# Fitting an antibody to a TPRKB-like protein

An arginine sits in a loop of the EKC/KEOPS complex subunit TPRKB-like protein from Ditrysia, offering a binder a positive charge, hydrogen bond donors and a flat face to lean on. We follow an antibody Fv as it is mutated around this site. All structures and binding outcomes here come from computation, not experiment.

The target: MVSTTQPKYQIIELDPDTNTKLKLYLFKNVQNVEMIRDNIIHGVWKCTGIKPGLIIDPFQVAVAANKAVLDEKRDAMVTRSVYTEILYNLSATKNISQSLLKFGIHKDMHILFCFLVTEDQDTSSEIIPKIEGEMCSMKDLSKFTSFEETKHVYKLNHLKGNERLLDLIVSKMATKAFVTH

The starting design: VH: QVQLQESGPGLVKPSETLSLTCTVSGGSMSNYRLSWIRQPPGKGLEWIGYILLLKFKYYNPSLKSRVTISVDTAKNQFSLNLNSVTAADTAVYYCARKPDVLLVRRDDPDNMTVWGQGTPVTVSS VL: DIVMTQSPLSLPVTPGEPASMSCRSSQSLVRSDGKTMLDWYLQKPGQSPQLLIYLASNRASGVSDRFSGSGSGTNFTLKISRVEAEDVGVYYCMQSPGPTITFGPGTKVDIK

This is the structural model for those sequences.
């Protein structure tokens, strides 16, 4: 029996100055979420696990990842890991713990995995085979999105429908650094 | 300055549950590993477990079936329950707060580990 | 399951002289981010443990520069450049590259 081995992941080129590609995998019905979370949260695995319900488009992740990689190169990160920085950059808040709890995985059965790929390193080949779940095409991302919950997280509850929602989310992410308490 | 103080009964009967509470004064719990460690008389340190992000619990495999760590954010406390104790559970019990490298801001110091004074617990009939 | 060993288990010292002790792990303590997850603690008589060295080689705040840590992978050393009477106690190494934690058995430092 030939099983499908066709890649369902998506690759997004980041800023040319980074020499880095963003590699995204979407999984559903994951059975070993706690082991995955534990390896990510303790820095054993070099990847980011994101709640897909809060992601409306891969560009949202690309913006967060691009900023993280640029800030890593410029020694300007807020956090101590580029993979933590991605979650921080997705968040509209300046609180690291809240950002990780909001966007990171707990017991979630569906996971969006984010890898940073360079010429010398692609950790997805070691990590992805260890995921006990069903790999989905990245084209299915919107089936997992909770637009209501996402609007709540970004304080966009007033919007009627989803026109320009991505632009507004990205704007909130990009202007976070200028918010004061 | 951050201080940790253990509290609970010093004597527990075999087969009962040991319950201890650690009160954190002058500091936060949310960005740290909140740990329980014990030291049997005349012996070395043994890690019991910790809670991270006030939610994720990690236990010593040899104790995992009997141990629960919990948090009361309103009182700024975290607690240890150890079920079905025996004489082998007699020890000084310590709580500790250790920074987690991934949770602390890049510009914060790496070392903010604080231990409580320890509380002796005897398991005896 | 990472096993930690320490040598020697008992270390008699003379004030003013250097002292050295070692810690060995059954597996590498280098985490995927390159950090070496090995700490050293001192437990003085009648006291709770206090952190001396973190990430194998960094002195904790307020710790004398007489203490230094070194090593990587599975072999680690703690050195005291000039022993003082207040350095008496038990020195523990501790590993934490994954979710579980193990202490070594300790090196007991006493004045000769």
């Amino acid at each position: 029996m030939v099983s499908t081995t066709q890649p369902k992941y998506q690759i997004i080129e980041l800023d040319p100055d980074t020499n880095t590609k963003l590699k995204l995998y979407l999984f559903k019905n994951v059975q070993n979420v706690e082991m995955i979370r534990d390896n990510i949260i303790h820095g054993v695995w070099k990847c980011t696990g994101i709640k897909p319900g809060l992601i409306i488009d891969p560009f949202q992740v690309a913006v967060a990842a691009n900023k993280a990689v640029l800030d890593e190169k410029r020694d300007a990160m807020v956090t101590r890991s580029v993979y933590t920085e991605i979650l921080y950059n997705l968040s509209a808040t300046k609180n690291i713990s809240q950002s990780l709890l909001k966007f990171g995985i707990h017991k979630d059965m569906h996971i969006l995995f984010c890898f940073l790929v360079t010429e010398d390193q692609d950790t997805s080949s070691e990590i992805i085979p260890k995921i006990e779940g069903e790999m989905c095409s990245m084209k299915d991302l919107s089936k997992f999105t909770s637009f209501e919950e996402t609007k709540h997280v970004y304080k966009l509850n007033h919007l009627k429908g989803n026109e320009r929602l991505l632009d507004l989310i990205v704007s909130k992410m990009a202007t976070k650094a200028f918010v004061t308490h | 300055q951050v201080q940790l103080q253990e509290s609970g009964p010093g004597l527990v009967k075999p087969s009962e549950t040991l319950s201890l509470t650690c009160t954190v004064s002058g500091g936060s719990m949310s960005n740290y590993r909140l740990s329980w460690i014990r030291q049997p008389p005349g012996k070395g340190l043994e890690w019991i477990g910790y809670i991270l992000l006030l939610k994720f619990k990690y236990y010593n495999p040899s104790l995992k079936s009997r141990v629960t760590i919990s948090v009361d954010t309103a009182k700024n406390q975290f607690s240890l329950n150890l079920n079905s104790v025996t004489a082998a559970d007699t020890a000084v019990y310590y709580c500790a707060r250790k920074p987690d490298v991934l949770l602390v801001r890049r510009d914060d110091p790496d070392n903010m580990t604080v231990w409580g004074q320890g509380t002796p617990v005897t398991v005896s009939s | 399951d990472i096993v930690m060993t320490q040598s020697p288990l008992s270390l008699p010292v003379t004030p003013g002289e250097p002292a050295s002790m070692s810690c060995r792990s059954s597996q590498s303590l280098v985490r995927s981010d390159g950090k070496t997850m090995l700490d050293w603690y001192l437990q003085k008589p009648g006291q709770s443990p206090q952190l001396l060295i973190y990430l194998a080689s960094n002195r904790a705040s307020g710790v004398s520069d007489r203490f230094s840590g070194s090593g990587s992978g599975t072999n680690f050393t703690l050195k005291i450049s000039r022993v003082e009477a207040e350095d008496v106690g038990v020195y523990y190494c501790m590993q934490s590259p994954g979710p579980t934690i193990t202490f070594g058995p300790g090196t007991k430092v006493d004045i000769k």

Numbering runs sequentially along each chain. Antibody residues are marked VH or VL; unmarked residues are the target's. Initially, VH CDR-H3 surrounds that arginine, Arg80, while CDR-H2 covers the helix carrying Ile41 and His42, and VL CDR-L1 meets the loop just beyond.

## 1. What does tryptophan do beside Arg80?

VH P109W replaces a CDR-H3 proline that grazes Arg80. The mutation is predicted to be harmful. Tryptophan rests against Arg80, but the arginine loses its salt bridge to VH Asp110 and its hydrogen bond to the VH Arg105 backbone. Proline may have been shaping the loop.

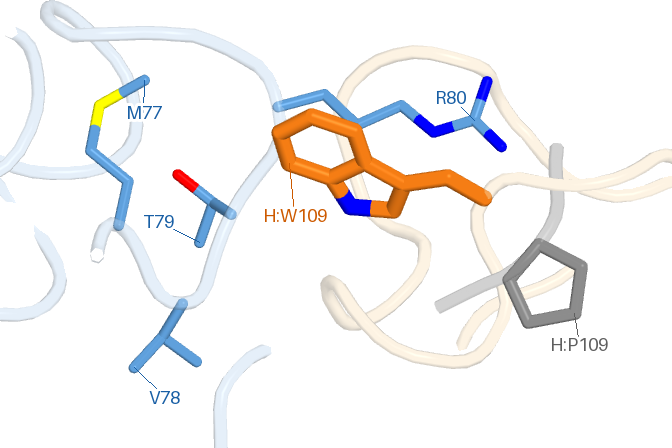
VH P109W near target residues Met77 to Arg80, with the old binder overlaid on the new pose: old side chain gray, new one orange, target blue. Dashes in these pictures mark polar contacts in a single prediction; the description keeps to bonds found in a majority of the models.

## 2. How do a larger ring and a neutral amide fare?

In VH L52Y + VH D108N, the leucine brushes Ile41 and His42, and the aspartate has a backbone hydrogen bond with Arg80. The modelled interaction gets much weaker. Tyrosine leans on Ile41, but asparagine finds no steady partner, and VH Arg106 loses its salt bridge to Asp75. Either mutation could be unsettling CDR-H3.

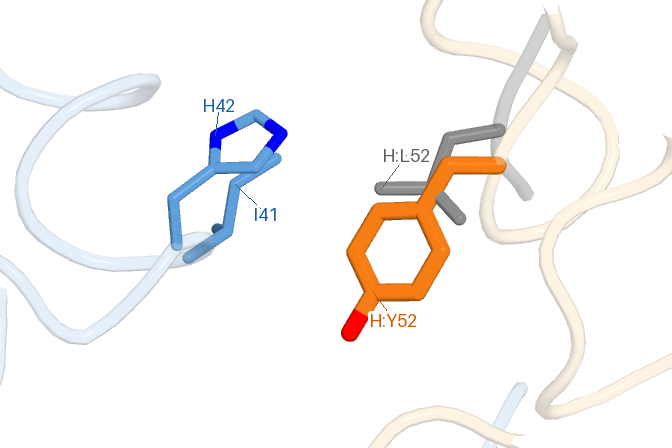
VH L52Y beside target Ile41 and His42.

## 3. What if a CDR-L1 lysine becomes tyrosine?

VL K35Y changes a residue with no lasting target contact. The calculation strongly favors it, making this the current lead. Tyrosine lies against Arg80, VH Val101 joins it, and VH Leu102 reaches Thr84, although Arg80 loses its bonds to VH Arg105, Asp108 and Asp110. A neutral aromatic ring probably suits the arginine better than another positive charge.

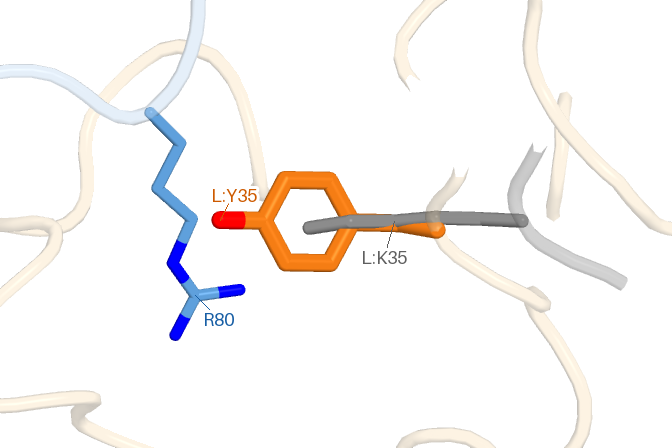
VL K35Y with target Arg80.

## 4. Can serine stand in for a CDR-H2 tyrosine?

VH Y58S shortens a side chain that hydrogen bonds to Asp38 and covers both it and His42. The result is computed to be unfavorable. Serine makes no steady contact: it keeps a hydroxyl but apparently lacks the reach to use it.

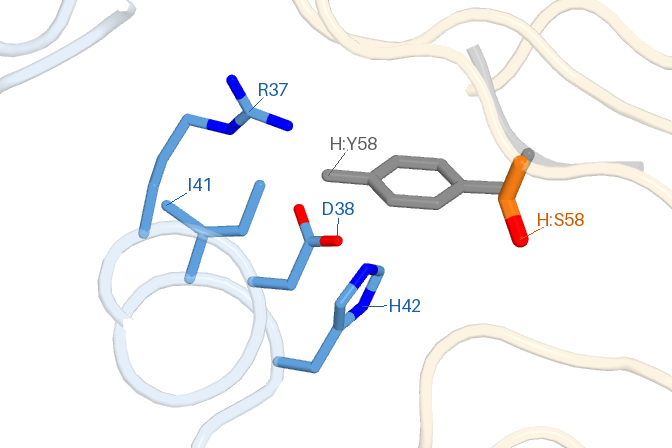
VH Y58S near target Arg37, Asp38, Ile41 and His42.

## 5. What follows from swapping a phenylalanine and an aspartate?

VH F56L + VH D100Q alters a ring nestled among Arg37, Ile41, Leu101 and His106, plus an aspartate with no stable contact. The pair is predicted to be very harmful. Leucine keeps Arg37 and His106 but loses both hydrophobic partners, while glutamine only skims Ile41 and His42. The Arg80 bonds lost in round 3 return without rescuing the design. Poorer hydrophobic filling is a plausible cause, though neither mutation is tested alone.

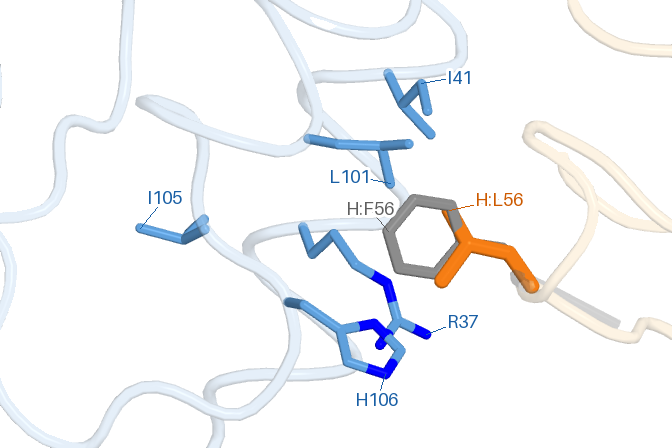
VH F56L among target Arg37, Ile41, Leu101, Ile105 and His106.

## 6. How does VL respond to two mutations near His42?

In VL R31N + VL P97F, the arginine hydrogen bonds to the His42 backbone, and the CDR-L3 proline lightly touches His42. The modelled interaction gets stronger, and both carry forward in the current lead. Asparagine just brushes Gly43, while phenylalanine settles against Val44. VL Ser32 gains a hydrogen bond to the Trp45 backbone, and VL Asp33 one to Ser81. Covering the valine and reseating CDR-L1 may both help, despite some lost CDR-H3 packing.

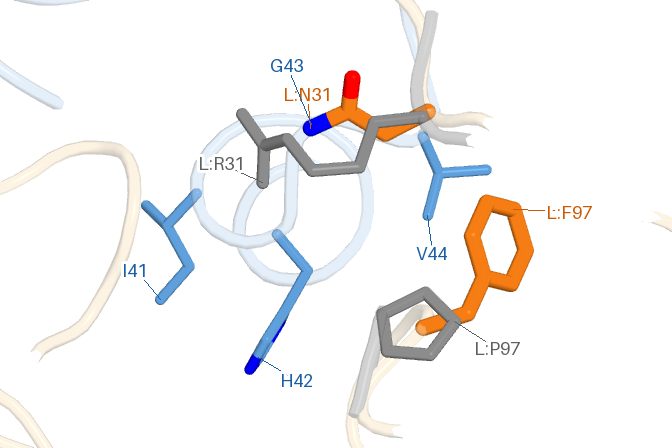
VL R31N + VL P97F beside target Ile41, His42, Gly43 and Val44.

## 7. Serine or phenylalanine against the target loop?

VL S32F replaces a serine that hydrogen bonds with Gly43, Trp45 and Lys46, largely through their backbone. The calculation disfavors it. Phenylalanine spreads over Val44, Trp45 and Lys46, but only the backbone-to-backbone bond with Gly43 survives. The extra surface seems a poor trade for a well-placed hydroxyl.

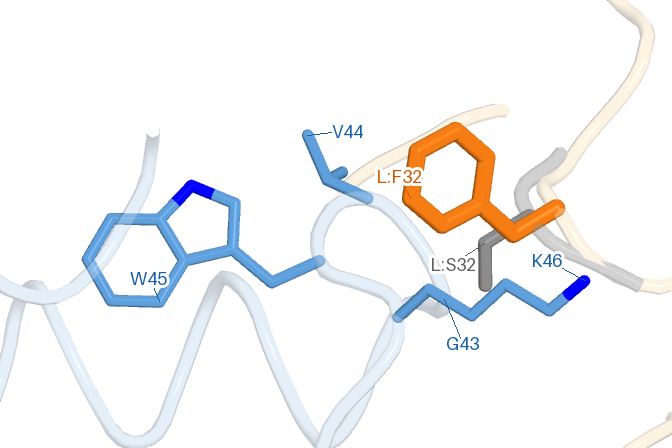
VL S32F along target residues Gly43 to Lys46.

## 8. What happens with smaller polar residues in two VH loops?

VH Y58H + VH R106T changes the tyrosine at Asp38 and His42, and an arginine that pairs with Asp75 and lies along Met77 to Arg80. Predicted binding weakens sharply. Histidine hydrogen bonds to His42 but, like serine earlier, misses Asp38. Threonine holds on to nothing. Both positions probably need their reach, though their shares of the loss cannot be separated.

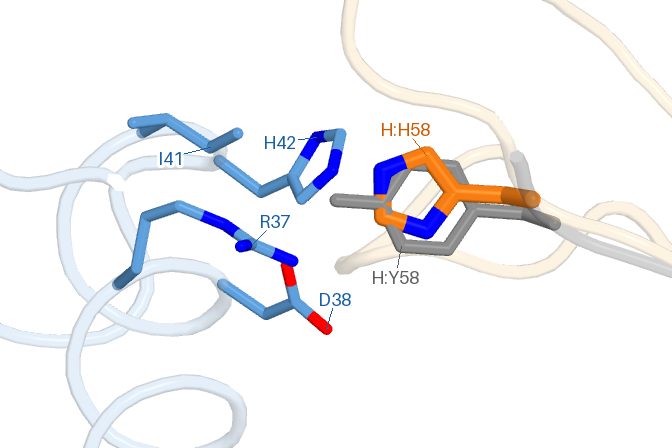
VH Y58H near target Arg37, Asp38, Ile41 and His42.

## 9. Do two lightly engaged positions matter?

In VH V101A + VL N31P, the valine now only grazes Arg80, as the asparagine does Gly43. The combination is computed to be highly unfavorable. Alanine remains marginal and proline presses on Gly43, but neighboring VL Ser32 loses its hydrogen bonds with Trp45 and Lys46. Proline may distort CDR-L1, though the alanine could also contribute.

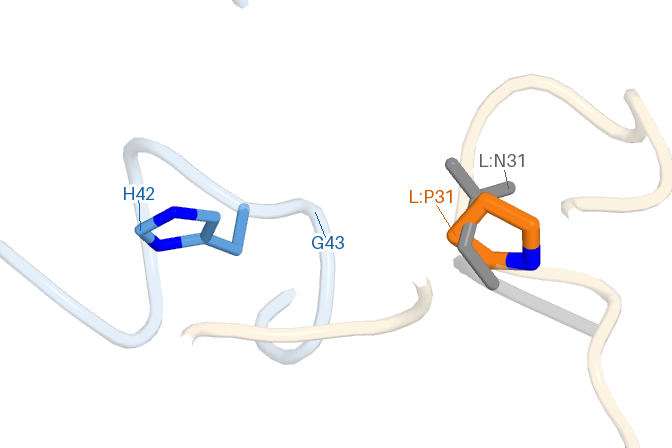
VL N31P beside target His42 and Gly43.

## 10. How does valine sit in CDR-H2 and CDR-L3?

VH K55V + VL G98V replaces a lysine resting on His106 and a glycine skimming His42 and Val44. The modelled interaction becomes far weaker. VH Val55 still meets His106, VL Val98 has no steady contact, and VH Asn111 loses a hydrogen bond to Arg80. These modest changes leave so large a drop unexplained; perhaps CDR-L3 needs glycine's flexibility.

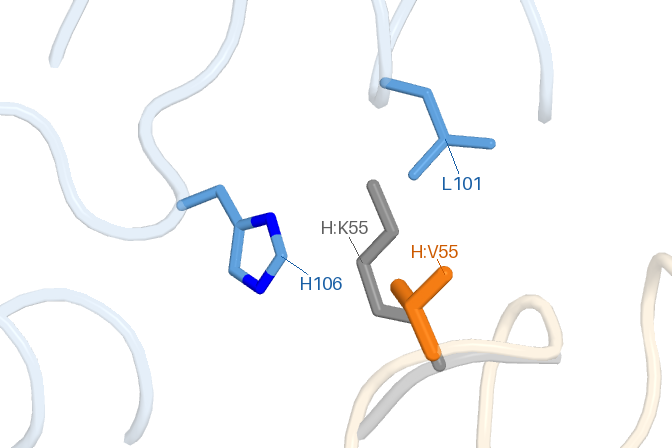
VH K55V near target Leu101 and His106.

## 11. What does a new proline do within CDR-H3?

VH L103P changes a leucine in slight contact with Ile96, Ser97 and Leu100. It is strongly disfavored by the calculation. Proline still brushes Ile96 and Leu100, but VH Arg105 loses its hydrogen bond to the Lys94 backbone and VH Arg106 its packing against Val78. The constrained backbone likely shifts these neighbors.

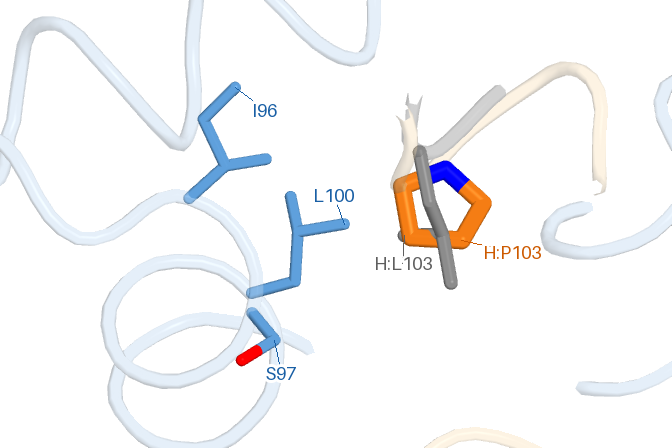
VH L103P facing target Ile96, Ser97 and Leu100.

## 12. What comes of adding one arginine and removing another?

In VH N31R + VH R105M, the CDR-H1 asparagine hydrogen bonds to Ser97, while the arginine bonds to the Lys94 backbone and leans on Ile96. Together the mutations are predicted to be harmful. The new arginine hardly meets Ser97, and methionine touches Val78 and Ile96 without the Lys94 bond. Added nonpolar contact apparently fails to repay the lost hydrogen bonds.

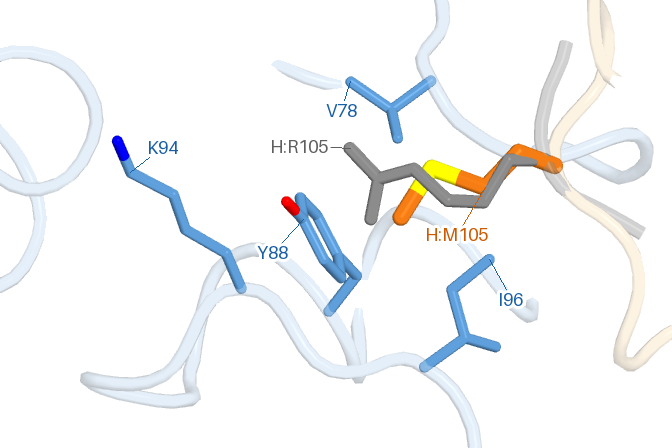
VH R105M among target Val78, Tyr88, Lys94 and Ile96.

## 13. How do lysine and phenylalanine compare with two leucines?

VH L102K + VL L55F replaces one leucine lying against Ile41 and another, in CDR-L2, at the fringe of Arg80. Modelled binding weakens. Lysine keeps Ile41 and adds a hydrogen bond to Ser81, phenylalanine stays peripheral, and the bond from VH Asn111 to Arg80 disappears. Placing a positive charge near Arg80 may be costly, but the pairing leaves this uncertain.

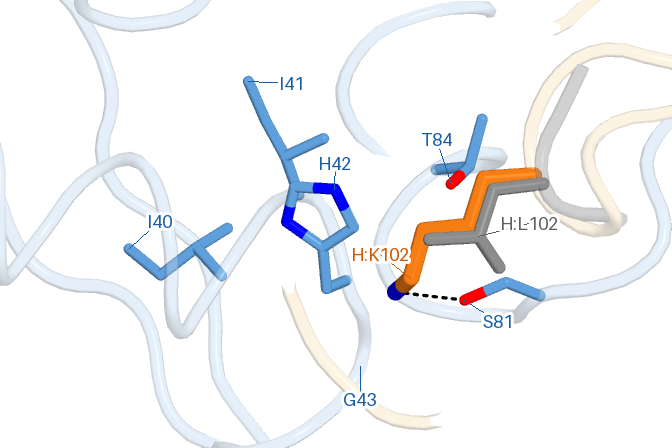
VH L102K near target residues Ile40 to Gly43, Ser81 and Thr84.

## 14. How does CDR-L1 take threonine and arginine?

VL S32T + VL Y35R changes the serine bonded to the Gly43 loop and the tyrosine against Arg80. The outcome is computed to be very unfavorable. Threonine keeps the Gly43 bonds but loses those with Trp45 and Lys46. Arginine puts a like charge beside Arg80, and repulsion would fit lysine's poorer showing here too. Arg80 regains its original bonds to CDR-H3, again without a rescue.

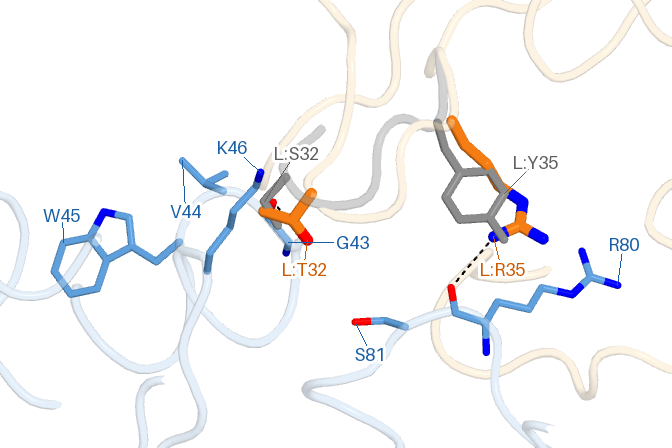
VL S32T + VL Y35R with target residues Gly43 to Lys46, Arg80 and Ser81.

## What this target wants

The best design comes from round 6 and carries VL R31N + VL K35Y + VL P97F. It is predicted to bind far better than the start, with a confidently modelled interface.

Its sequence: VH: QVQLQESGPGLVKPSETLSLTCTVSGGSMSNYRLSWIRQPPGKGLEWIGYILLLKFKYYNPSLKSRVTISVDTAKNQFSLNLNSVTAADTAVYYCARKPDVLLVRRDDPDNMTVWGQGTPVTVSS VL: DIVMTQSPLSLPVTPGEPASMSCRSSQSLVNSDGYTMLDWYLQKPGQSPQLLIYLASNRASGVSDRFSGSGSGTNFTLKISRVEAEDVGVYYCMQSFGPTITFGPGTKVDIK

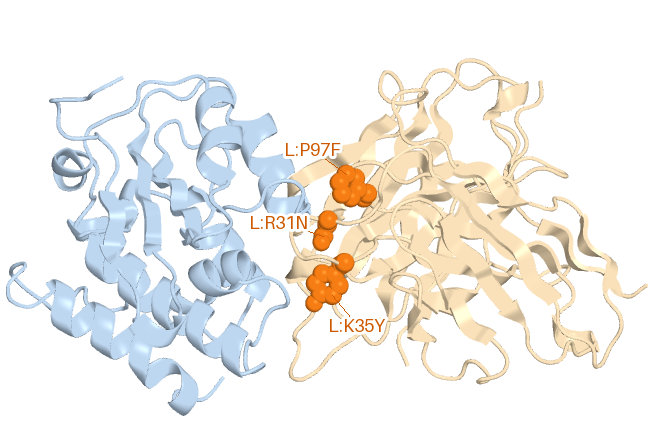
The final complex, target pale blue and antibody pale orange, with side chains that differ from the start as orange spheres.

The predictions most clearly favor tyrosine at VL 35 against Arg80, a small hydroxyl at VL 32 for the Gly43 to Lys46 backbone, and a tyrosine at VH 58 long enough to reach Asp38.

Paired mutations give softer support for phenylalanine at VL 97 over Val44, alongside VL Asn31, and at VH 56 between Ile41 and Leu101. They also point to keeping VH Arg106 for Asp75, and hydrogen bonding side chains at VH 31 and 105 for Ser97 and the Lys94 backbone.

The calculations discourage positive charge beside Arg80, trading hydrogen bonds for bulk, and the proline swaps tried in CDR-H3. Even residues that scarcely meet the target may be holding the important ones in place.